Mutating a minibinder against ornithine carbamoyltransferase

The target is ornithine carbamoyltransferase from Roseateles, or possibly one domain of it. The binder is a miniprotein of 63 residues.

Target sequence: MQTTLLAPMTATDTASLLASARALRHARKSGHAGDLLKGKNIGLLTETPEDETARLFIQAAQGLGAQVALIRPSHAGLLRPESALATARMLGRLYELIECQRLPGAVVEQLRQHSGIAVLDSQASLEGDLHRPLEEVDEAEAQLLWLQALLLTALNR

Starting binder: MSEEELYKIAKEAYEEFKELNPESPEEKEEIIKMAIKYVSKVYKLSKKEVDKVYKILKKLISQ

The site on the target is mostly helical. Ile71, Ala76, Ala86, Thr87, Met90 and Leu94 offer a largely nonpolar surface, accompanied by His75, Ser83, Tyr95 and the charged Arg80, Glu82 and Arg93. The binder faces it with helix 1, helix 2 and the loop between them.

Every structure and outcome here is a computer prediction, not a measurement. Mutations are always in the binder, and each mutant is built from and compared with the reference, the best design so far.

1. What does Pro22→Ile + Tyr38→Phe do to the starting design? Result: a large predicted loss. In the reference, loop residue Pro22 only grazes target Arg80, while Tyr38 on helix 2 hydrogen-bonds to target Arg93 and rests against Leu94. The mutant cannot be placed reliably. Phenylalanine lacks the hydroxyl, and removing proline may loosen the loop, but either could be responsible.

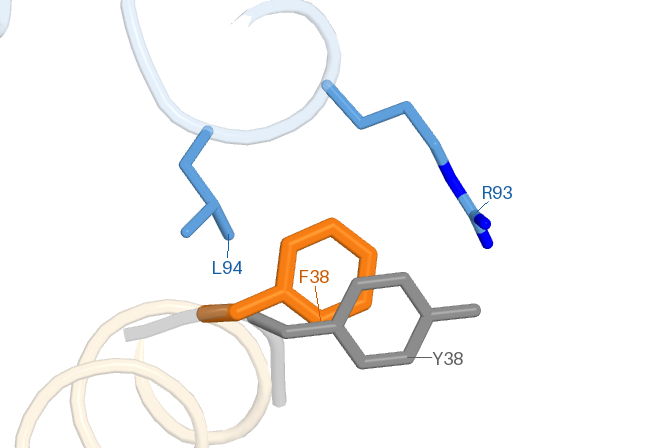
Tyr38→Phe, overlaid on the earlier pose near target Arg93 and Leu94, with the old side chain gray, the new one orange and target residues blue. Each close-up shows one of several predicted models, with close polar atoms joined by dashes; the text goes by what most predictions agree on, which may be fewer bonds.

2. How does the loop respond to Asn21→Lys + Glu23→Lys? Result: computed binding goes up, and this mutant becomes the reference. Position 21 keeps its backbone hydrogen bond to target Arg80. Glu23 pairs with that arginine but lies near the like charge of target Glu82; Lys23 reverses the arrangement, pairing with Glu82 while lying against Arg80. Suiting Glu82 may matter more, though this mutant cannot separate the two lysines.

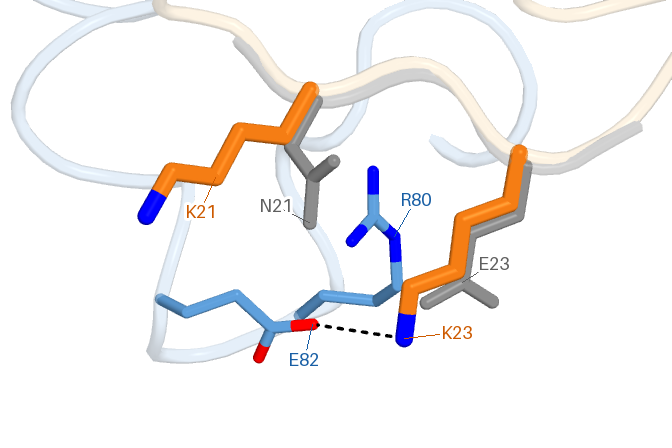
Asn21→Lys + Glu23→Lys beside target Arg80 and Glu82.

3. What about Phe17→Leu + Glu30→Phe, one on each helix? Result: a predicted loss. Leu17 touches target Met90 as Phe17 does, and Phe30 extends its position's reach from target His75 and Ala76 to Ile71 and Thr87. However, binder Lys37 loses its hydrogen bond to target Asn41, and binder Lys41 lets go of target Leu94. The bulky ring may displace helix 2, although Leu17 could also contribute.

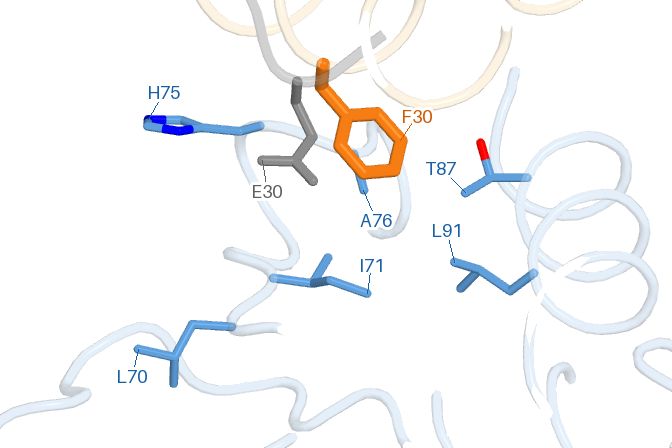
Glu30→Phe among target Ile71, His75, Ala76 and Thr87.

4. What follows from Glu26→Gln on helix 2? Result: computed binding is essentially unchanged, and the reference stays. Both side chains lie against target His75, and binder Lys37 adds some packing with target Asn41. Glutamine keeps the shape of glutamate without its charge, so the charge appears dispensable here.

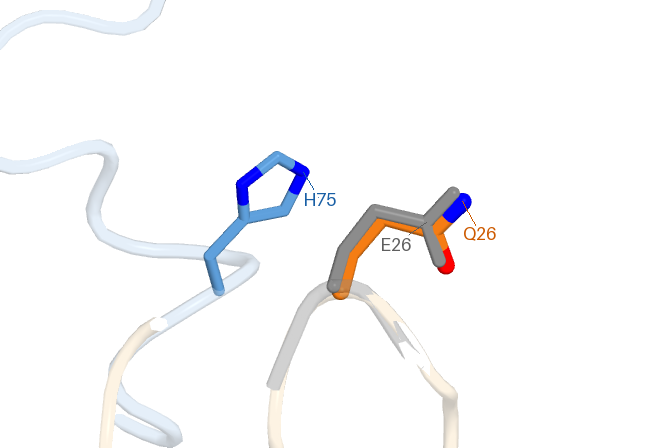
Glu26→Gln next to target His75.

5. And the combination Glu26→Gln + Lys37→Asn? Result: computed binding goes down sharply. No dependable binding pose emerges. In the reference, Glu26 meets target His75, while Lys37 on helix 2 lies along target Leu94 and Tyr95 and hydrogen-bonds to Asn41. Since Gln26 alone is neutral, suspicion falls on Asn37, which is probably too short and polar to replace the packing of lysine's long carbon chain.

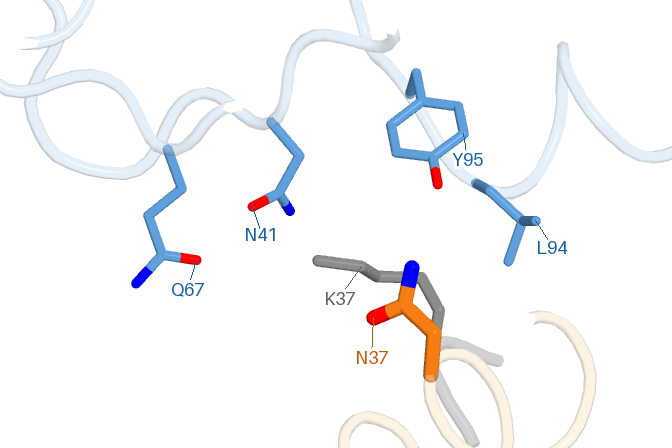
Lys37→Asn with target Asn41, Gln67, Leu94 and Tyr95.

6. Where does Phe17→Ala + Lys37→Asn lead? Result: a large predicted loss. The binder's placement is again uncertain. Alanine removes the ring that meets target Met90, and asparagine shortens the side chain lying along target Leu94 and Tyr95. Asn37 is already suspect, so we learn little about position 17 itself.

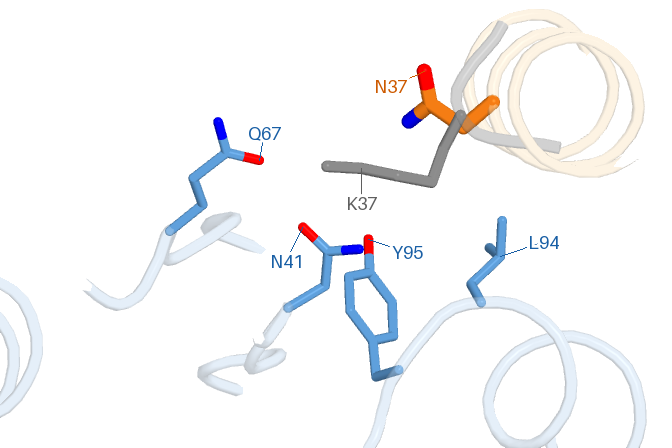
Lys37→Asn near target Asn41, Leu94 and Tyr95.

7. What happens with Glu30→Met? Result: a large predicted gain, giving a new reference. Methionine touches the same target residues as glutamate, His75 and Ala76, but a flexible, nonpolar chain probably costs less to bury there than a charge. The surrounding interface also shifts: binder Leu20, Met34 and Tyr38 close onto target Met90 as Phe17 leaves it. Hydrogen bonds from binder Lys37 to target Asn41 and from binder Lys41 to the target's Leu94 backbone disappear, so neither seems essential.

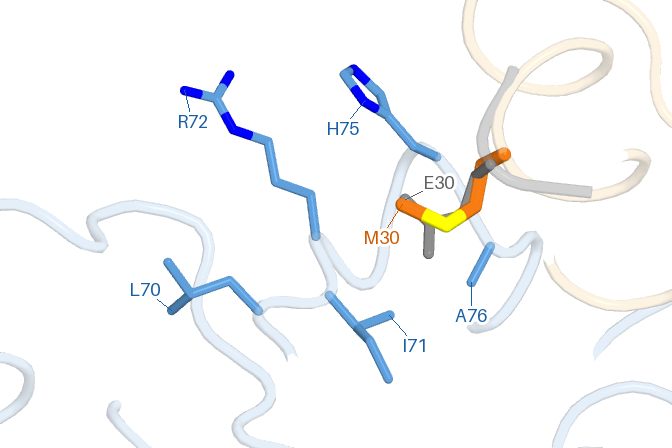
Glu30→Met beside target Ile71, His75 and Ala76.

8. How does Glu27→Leu, one helical turn away, compare? Result: computed binding drops steeply. Glu27 rests on target His75 and forms a salt bridge with Arg80, whereas the mutant has no trustworthy pose. Leucine cannot pair with arginine, which suggests that this salt bridge helps anchor helix 2.

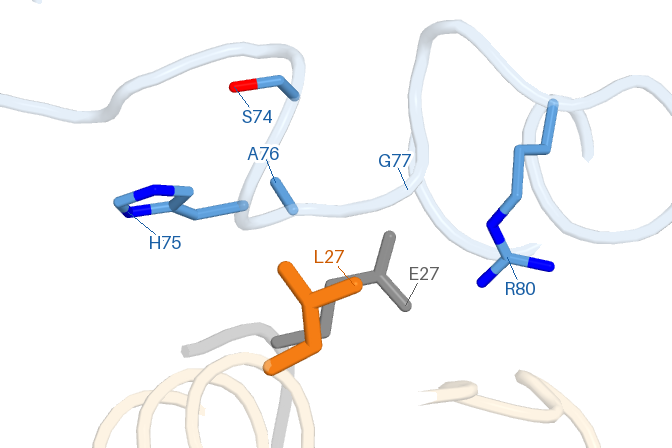
Glu27→Leu, overlaid on the earlier pose near target His75, Ala76 and Arg80.

9. What should we expect of Glu16→Tyr + Lys41→Asn? Result: the predicted loss is large. On helix 1, Tyr16 still touches target Met90 but gives up glutamate's salt bridge to Arg93. On helix 2, Lys41 hydrogen-bonds to the backbone of that same arginine, while its shorter replacement finds no lasting partner. Both mutations loosen the hold on Arg93, and their shares cannot be separated.

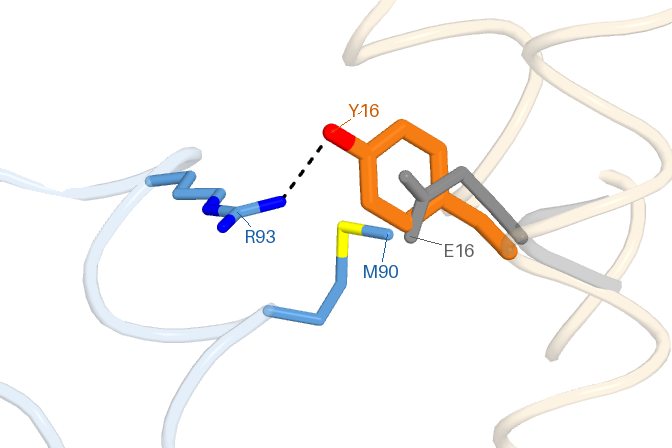
Glu16→Tyr facing target Met90 and Arg93.

10. Which way does Glu16→Trp + Met30→Leu go? Result: computed binding goes far down. Trp16 lies against target Met90 and Arg93 but cannot form the salt bridge. Leu30 keeps methionine's contacts with target His75 and Ala76. The missing charge pair is the visible difference, although branched leucine may also fit less well.

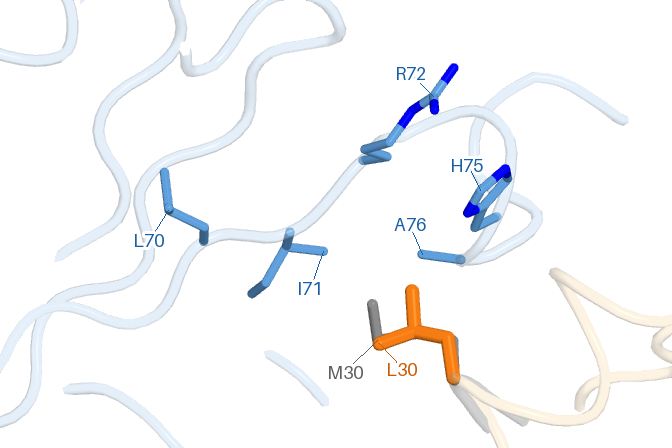
Met30→Leu beside target Ile71, His75 and Ala76.

11. What comes of Glu26→Ala + Lys37→Ile? Result: a heavy predicted loss. The mutant settles into no reliable pose. Alanine removes most of the side chain that meets target His75, and isoleucine, though nonpolar, may lack lysine's reach toward target Leu94 and Tyr95. Either mutation could account for the outcome.

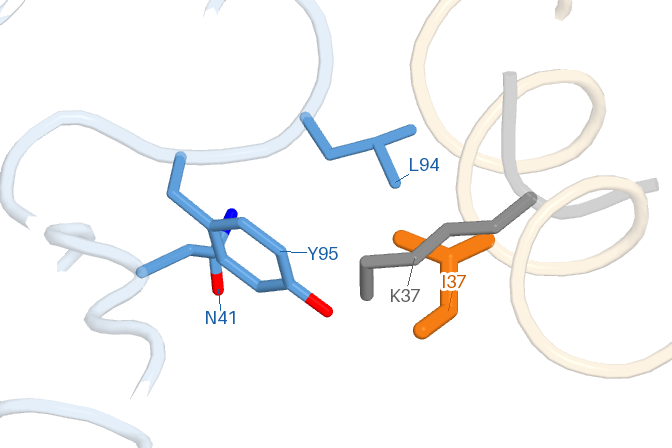
Lys37→Ile with target Asn41, Leu94 and Tyr95.

12. What does Glu16→Thr do by itself? Result: computed binding goes down. The short threonine loses the salt bridge to target Arg93 and scarcely reaches Met90, and binder Leu20 also slips off that methionine. With position 16 now isolated, we can infer that glutamate's length, charge or both are useful.

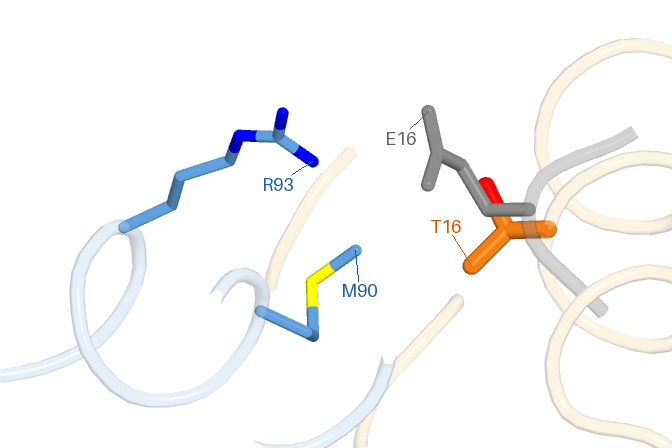
Glu16→Thr facing target Met90 and Arg93.

13. How does Lys23→Arg + Glu27→Asp, which keeps both charges, fare? Result: a large predicted loss. The binder adopts a different pose. Position 23 leaves target Arg80 and Glu82 for Asn41 and Leu94, while position 27 leaves target His75 and Arg80 to pair with Arg93 and touch Leu94. Charge alone seems insufficient: aspartate may be too short, or arginine too bulky, for the original arrangement.

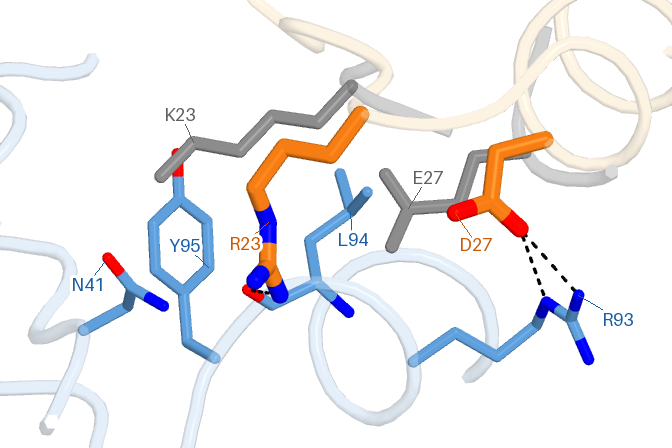
Lys23→Arg + Glu27→Asp near target Asn41, Arg93 and Leu94, with the old binder overlaid on the new pose.

14. What is the effect of Glu26→His? Result: computed binding falls a long way. His26 still meets target His75. Elsewhere, binder Leu20 and Tyr38 leave target Met90 as Phe17 returns to it, and binder Lys37 and Tyr38 regain hydrogen bonds to target Asn41 and Arg93, respectively. The local contact does not explain the loss; the repacking around Met90 might.

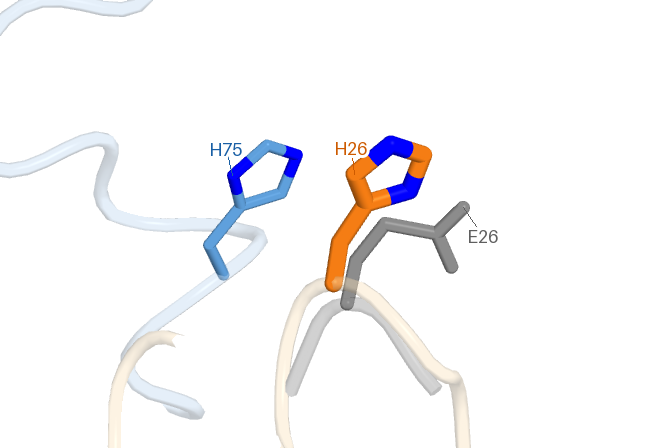
Glu26→His next to target His75.

15. What does Glu19→Lys + Leu20→Met bring to helix 1? Result: a predicted gain, and both mutations enter the reference. Position 19 only brushes target Ala86 either way. Met20 retains leucine's contacts with target Ala86, Thr87 and Met90 and adds a backbone hydrogen bond to Ser83, while binder Met34 now reaches target Ala76. The contacts hint at a better fit for flexible methionine, but the charge reversal at 19 may contribute too.

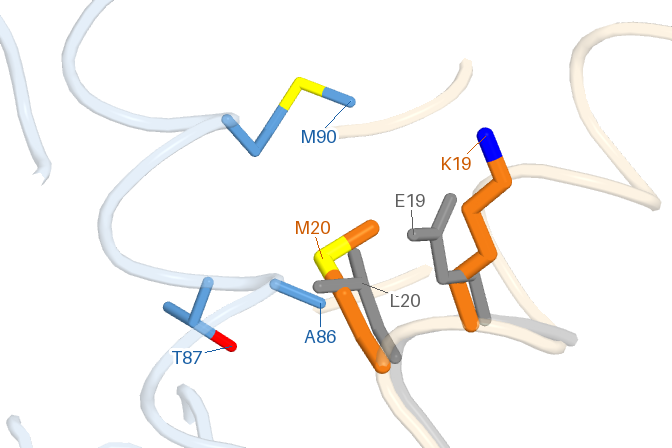
Glu19→Lys + Leu20→Met against target Ala86, Thr87 and Met90.

16. What if Lys23→Glu restores the starting residue? Result: a large predicted loss. Glu23 regains its salt bridge to target Arg80 but again sits near the negative Glu82. Binder Glu16 and Met34 lose target Met90, and Met34 also leaves Ala76, although binder Phe17 and Lys37 pick up contacts. Lys23 has no salt bridge in this reference, so its advantage may lie in avoiding repulsion from Glu82 and preserving the packing.

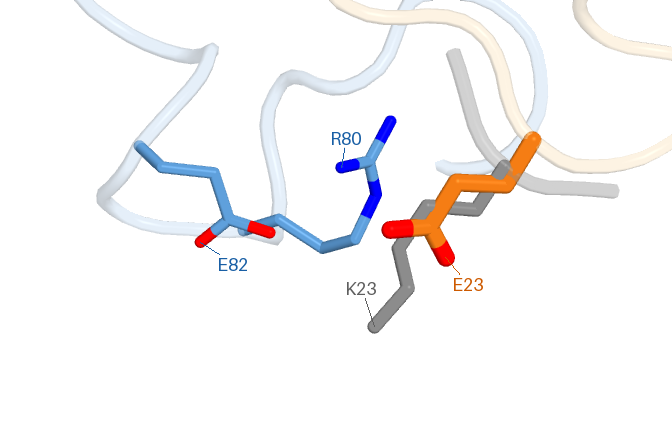
Lys23→Glu beside target Arg80 and Glu82.

The best design overall is mutant 15, which carries Glu19→Lys + Leu20→Met + Asn21→Lys + Glu23→Lys + Glu30→Met. It shows a large predicted gain over the start, and its interface is modelled with confidence.

Final binder: MSEEELYKIAKEAYEEFKKMKPKSPEEKEMIIKMAIKYVSKVYKLSKKEVDKVYKILKKLISQ

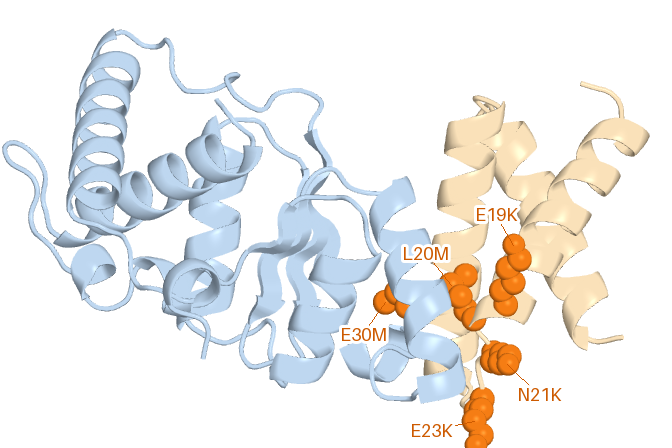
The final complex, with the target pale blue, the binder pale orange and side chains that differ from the start as orange spheres.

So what does this target want from a binder? The predictions favor flexible, nonpolar side chains over its nonpolar surface. The clearest case is binder Met30, against target Ile71, His75 and Ala76; binder Met20, Met34 and Tyr38 gather around target Met90, though none is tested alone. They also favor glutamates at binder positions 16 and 27, paired with target Arg93 and Arg80, and lysine at 23 near target Arg80 and Glu82. Binder Lys37 supplies a long chain along target Leu94 and Tyr95, Lys21 and Lys41 add hydrogen bonds involving backbone atoms, and position 26 accepts glutamate or glutamine.

The predictions disfavor glutamate at binder position 23, histidine at 26, leucine at 27, threonine at 16 and probably a shorter side chain at 37. They also argue against gaining a salt bridge or hydrogen bond at the expense of the packing around target Met90.